Biochemist: The target is a peptidase inhibitor family I36 protein from Actinoplanes sp.: MVAALLAGVAGVAGPAQAGVGKPPGPRPPASASAAELTAKAIGDCPREYACLWYWTYYEGTRWQGKNWNPYLPGTIKNLSESSFNNGVNCTVHWYDGEWYGSYLFSQARGVGYPNLYDLGYANRIESMNWC

The starting binder is a nanobody, numbered sequentially along its chain: QVQLVETGGGSVQAGDSLTLSCAASERISNFYVMGWYRQVPGKEREPVAALLIETGKINYADSVEGRFTISRDNAKNTMYLRMSSLKPEDTAVYYCAARLRLGGRRTELYWGQGTQVTVSS

Here is the predicted structure of the unmutated complex.
Amino acid sequence: MVAALLAGVAGVAGPAQAGVGKPPGPRPPASASAAELTAKAIGDCPREYACLWYWTYYEGTRWQGKNWNPYLPGTIKNLSESSFNNGVNCTVHWYDGEWYGSYLFSQARGVGYPNLYDLGYANRIESMNWC
Amino acid sequence: QVQLVETGGGSVQAGDSLTLSCAASERISNFYVMGWYRQVPGKEREPVAALLIETGKINYADSVEGRFTISRDNAKNTMYLRMSSLKPEDTAVYYCAARLRLGGRRTELYWGQGTQVTVSS
Repeated sequence: MVAALLAGVAGVAGPAQAGVGKPPGPRPPASASAAELTAKAIGDCPREYACLWYWTYYEGTRWQGKNWNPYLPGTIKNLSESSFNNGVNCTVHWYDGEWYGSYLFSQARGVGYPNLYDLGYANRIESMNWC
Repeated sequence: QVQLVETGGGSVQAGDSLTLSCAASERISNFYVMGWYRQVPGKEREPVAALLIETGKINYADSVEGRFTISRDNAKNTMYLRMSSLKPEDTAVYYCAARLRLGGRRTELYWGQGTQVTVSS
């Protein structure tokens, strides 16, 4: 059916809308050390999960994934500014695009990125897999 | 222009089995990833299963692991989702999805029109 094909093509797969209309996040605490930020991420991100946060420095709405995810929910898709891998054995791979569209970066277990703007990846992540 | 066509949906009773097919207009080896997601009206889409073509690695959603099996027949350019021990909670429209390799690291996402699966208690 032609109408069904047009509806499928007109779906959510358009260009990323990362950061558009997103208010600025809270300012990080002036005194937070790297060790304090890491402790916050470890404490907030459950063991065996990779986590994404809406704001930098592990602040705001947190998403967590214990398994692969070819489709992040709208609450965090293209809306993450920090990430942490609290997994057991595997590196997480983050992508710009559903179903592993465009590879962005990999993040070893125990590694956190409190400010994805520093790497050019803020508000771009749409899917992930492991190893 | 790639086409993906789902067939095999229908109405069954809880505990029954059903196999979905996704026929592609391209050779399976031309895809990076193929898989299935499902959607209940008014809810977000939910991934079901994915197959990485080069490595053969398969991932299942927790809710279907042990009950659903993804497979392929390269000669027929077709991917399958064999669903056993079906529950009313499996009722949804099932879509196949695939990323075609375009050269280099670029891919393009395609999905089919969907097929309804209804599981009655």

Where does it sit?

Structural biologist: Against target loops bearing the aromatics W68, Y71, W99 and Y100. Every structure and binding outcome here is computed, with nothing measured.

Biochemist: With R99H in the binder's CDR3, would you call the result a stronger or weaker binder?

Structural biologist: Much weaker, by prediction. Arginine hydrogen-bonds to the backbone of target E98 and W99 and rests against W99 and G101. Histidine gives no reliable pose, perhaps because it lacks that reach.

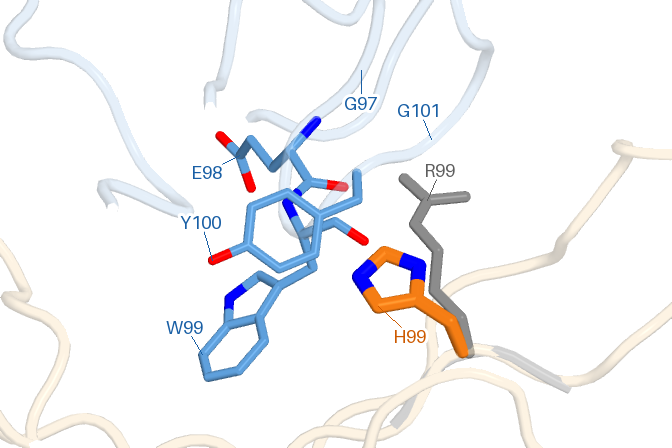
R99H overlaid on the earlier pose, with the old side chain gray, the new orange and target G97 to G101 blue. Dashes in these pictures mark polar contacts in a single prediction; the text goes by what most predictions agree on, which may be fewer bonds.

Biochemist: Does A97I, also in CDR3, help or hurt?

Structural biologist: It is predicted to help, and becomes the working design. Both residues touch target W99, but isoleucine probably fills the space better. The gain comes despite binder Y37 leaving that tryptophan and binder E44 and D62 losing hydrogen bonds.

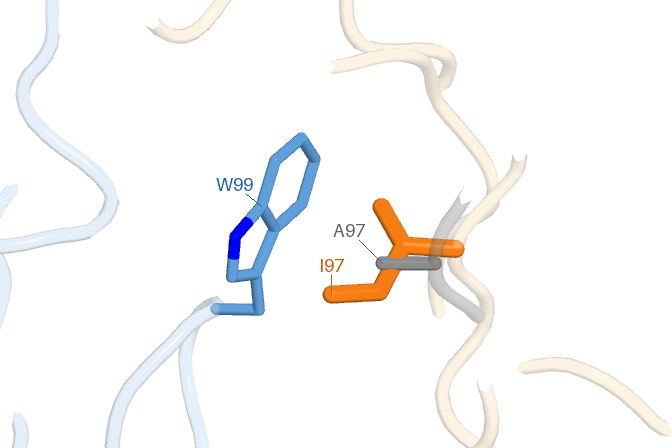
A97I beside target W99.

Biochemist: Does F31I+N59F+T107S, spanning all three CDRs, hurt binding?

Structural biologist: No, it helps in the model, and all three carry forward. Binder F59 keeps asparagine's contact with target W68 and adds N129. Position 31 has no lasting contact either way, and 107 keeps its hydrogen bond to target G101's backbone. Binder Y32 trades packing against target Y100 for hydrogen bonds to the Y100 and G101 backbone. Binder K57 gains one to target C131, while binder V33 leaves target W99. This trial cannot apportion the credit.

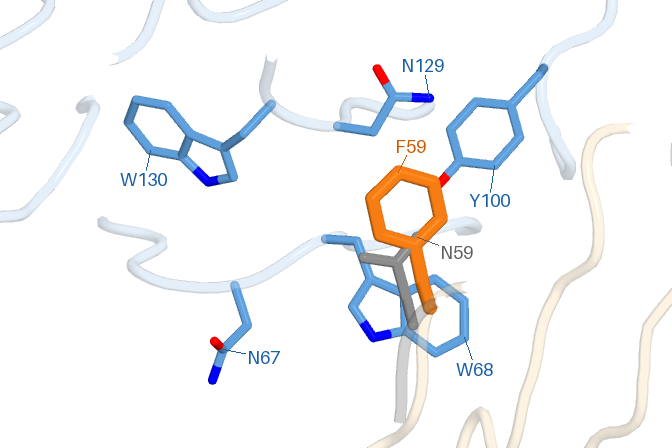
N59F with target W68 and N129.

Biochemist: Would L109F in CDR3 make the binder better?

Structural biologist: Probably not; it looks far worse. Leucine lies against target W99, and phenylalanine leaves no convincing pose. Its rigid ring may crowd the tryptophan.

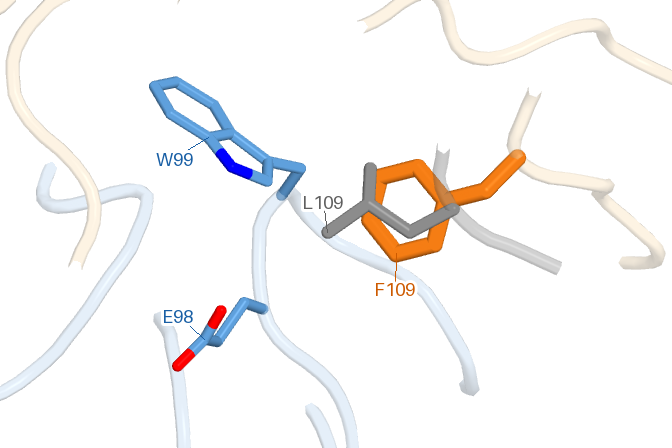
L109F near target E98 and W99.

Biochemist: Does the reversal I97A weaken the interaction?

Structural biologist: Yes, the predicted interaction weakens sharply. Alanine still touches target W99, but binder Y32 loses its bond to target G101, and binder V33 shifts from target Y100 to W99. Isoleucine's bulk may help seat the neighbouring CDR1.

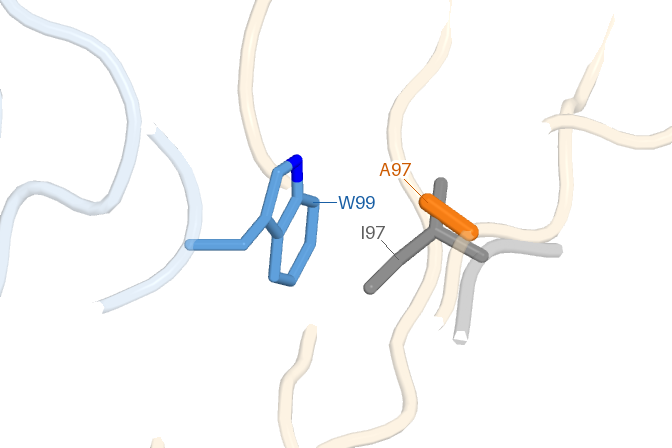
I97A beside target W99.

Biochemist: Would Y32W+F59P+I97F give a stronger or weaker binder?

Structural biologist: Far weaker in the prediction, with no dependable pose. The original residues bond to the target's Y100 and G101 backbone and touch its W68, N129 and W99. Larger rings could clash, and proline could distort the backbone, but their effects cannot be separated.

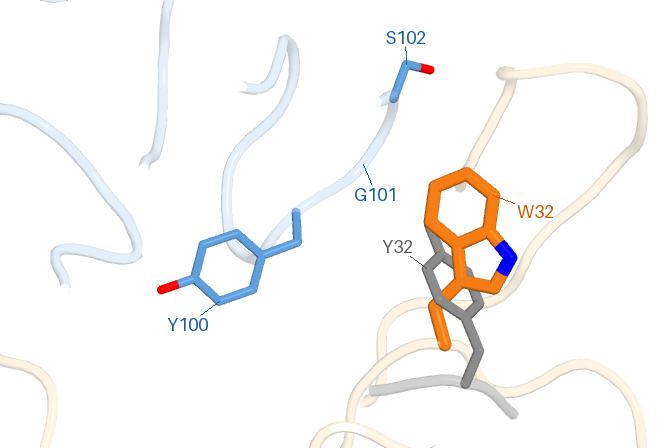
Y32W overlaid on the earlier pose near target Y100, G101 and S102.

Biochemist: Does restoring threonine with S107T help or hurt?

Structural biologist: Neither, computationally, so serine stays. Its hydrogen bond to target G101 gives way to a glancing contact. That suggests the earlier triple's gain owes little to position 107.

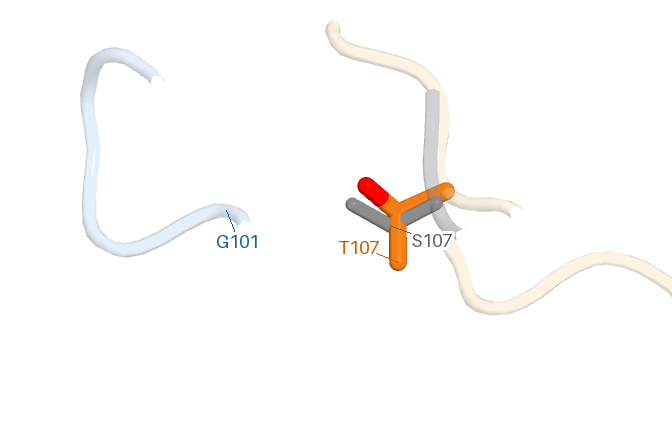
S107T beside target G101.

Biochemist: Does F59V in CDR2 hurt binding?

Structural biologist: Yes, it hurts predicted binding. Valine retains target W68 but loses N129, and binder K57 loses its bond to target C131. Phenylalanine's broad ring seems better able to span this patch.

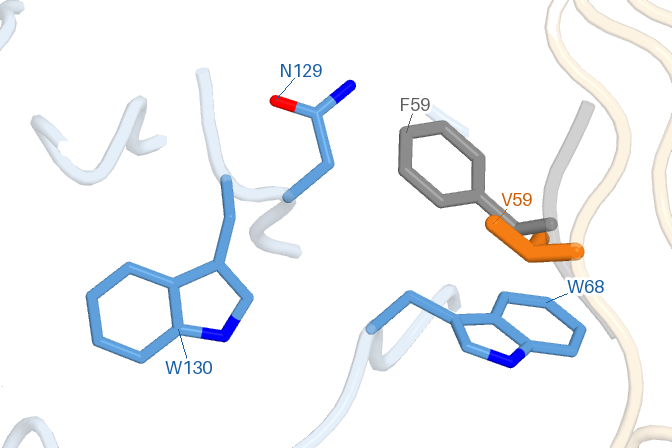
F59V with target W68, N129 and W130.

Biochemist: Would L52W, also in CDR2, improve the binder?

Structural biologist: Probably not; it looks much worse. Leucine nestles against target Y100, whereas the tryptophan variant cannot be placed reliably. There may be too little room for an indole.

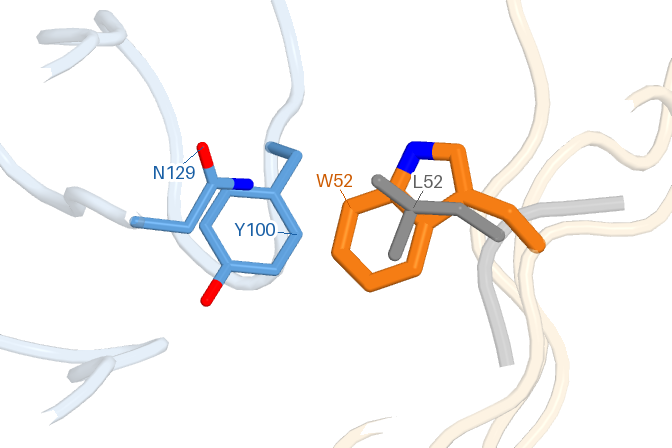
L52W overlaid on the earlier pose near target Y100 and N129.

Biochemist: Does R99Y weaken the interaction?

Structural biologist: Yes, greatly, in the model, and the pose becomes uncertain. Here arginine bonds to target E98's backbone and lies along W99 and G101. Tyrosine can pack and donate a hydrogen bond, but presumably not with the same geometry.

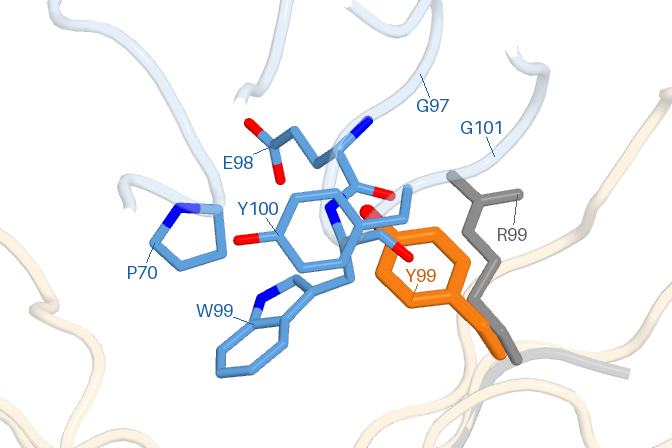
R99Y overlaid on the earlier pose near target E98, W99 and G101.

Biochemist: With L52M+F59N+I97A, is the binder stronger or weaker?

Structural biologist: Predicted to be far weaker, without a trustworthy pose. These positions cover target Y100, W68, N129 and W99. I97A is already very damaging alone, so this says little about methionine at 52.

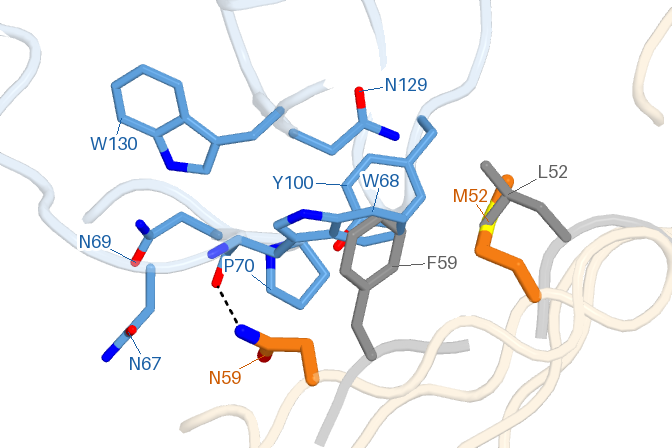
F59N and L52M with target W68, Y100 and N129.

Biochemist: Does R99K help or hurt?

Structural biologist: It is expected to hurt badly, and no clear pose emerges. Lysine keeps the charge but lacks arginine's flat guanidinium. Together with histidine and tyrosine, it suggests that bonding to target E98 while lying against W99 takes arginine's particular shape.

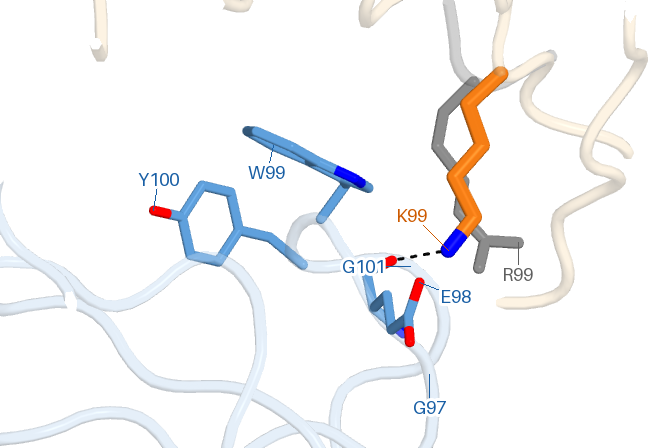
R99K near target E98, W99 and G101.

Biochemist: Does L109S hurt binding?

Structural biologist: Yes, severely, by prediction, leaving the placement unresolved. Small, polar serine probably cannot cover target W99 as leucine does. Given the phenylalanine result, both size and hydrophobicity seem to matter.

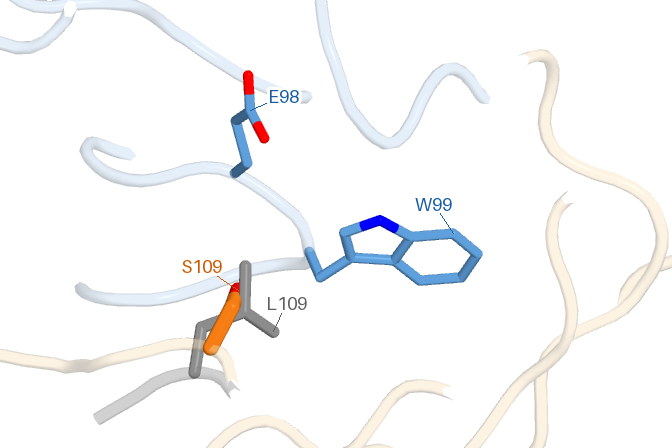
L109S overlaid on the earlier pose near target E98 and W99.

Biochemist: Would M34I in CDR1 make the binder better?

Structural biologist: Probably, yes; the prediction improves, and the substitution joins the working design. Neither residue touches the target consistently, so contacts do not explain the gain.

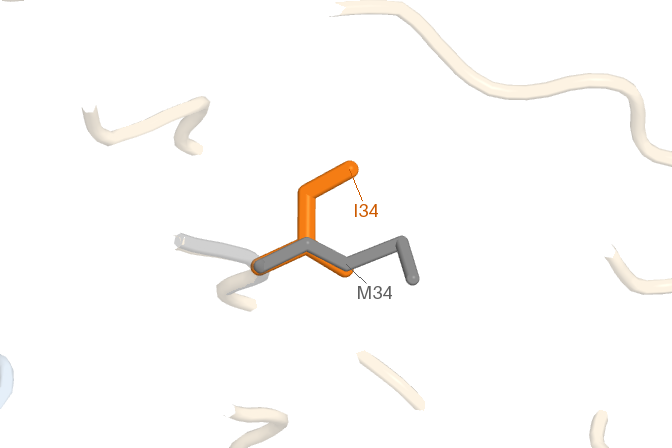
M34I, with no target residue close enough to draw.

Biochemist: Does S29F, also in CDR1, weaken the interaction?

Structural biologist: No, the modelled interaction is essentially unaffected, and serine stays. Neither residue holds a target contact. The pose shifts, bringing binder Y110 against target V9 and binder W111 against target G8, without evident benefit.

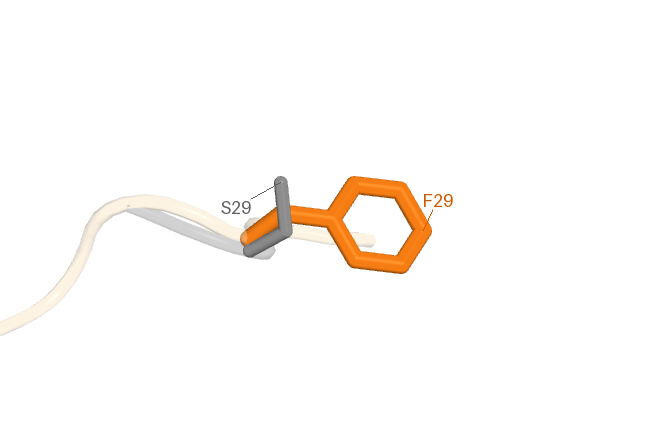
S29F, with the old binder overlaid on the new pose.

Biochemist: Which design comes out best overall?

Structural biologist: The one carrying F31I+M34I+N59F+A97I+T107S, predicted to be far better than the start, with a confidently modelled interface: QVQLVETGGGSVQAGDSLTLSCAASERISNIYVIGWYRQVPGKEREPVAALLIETGKIFYADSVEGRFTISRDNAKNTMYLRMSSLKPEDTAVYYCIARLRLGGRRSELYWGQGTQVTVSS

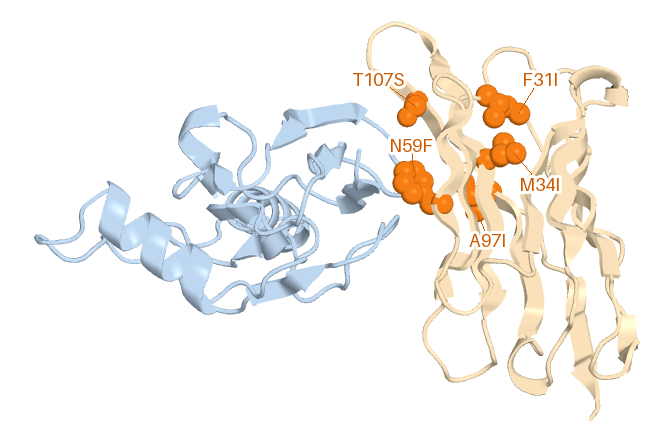
The final complex, with the target pale blue, the binder pale orange and substituted side chains as orange spheres.

Biochemist: So what does this target want from a binder?

Structural biologist: The predictions favor closely fitted hydrophobic side chains around its aromatics, plus hydrogen bonds to its loop backbone. Target W99 is central, met by binder I97, L109 and R99, whose side chain also bonds to target E98's backbone. Binder L52 and V33 cover target Y100, binder Y32 bonds to the backbone there, and an aromatic at binder 59 spans target W68 and N129.

The framework takes part too, though no trial tests it. In the final model, binder Y37 touches target W99, and binder R45 meets target Y71 and forms a salt bridge with target E98. Away from the contacts, isoleucine is favored over methionine at binder 34.

The predictions argue against replacing binder R99, even with lysine, shrinking I97 or F59, putting a bulky aromatic at 52 or 109, or making 109 small and polar.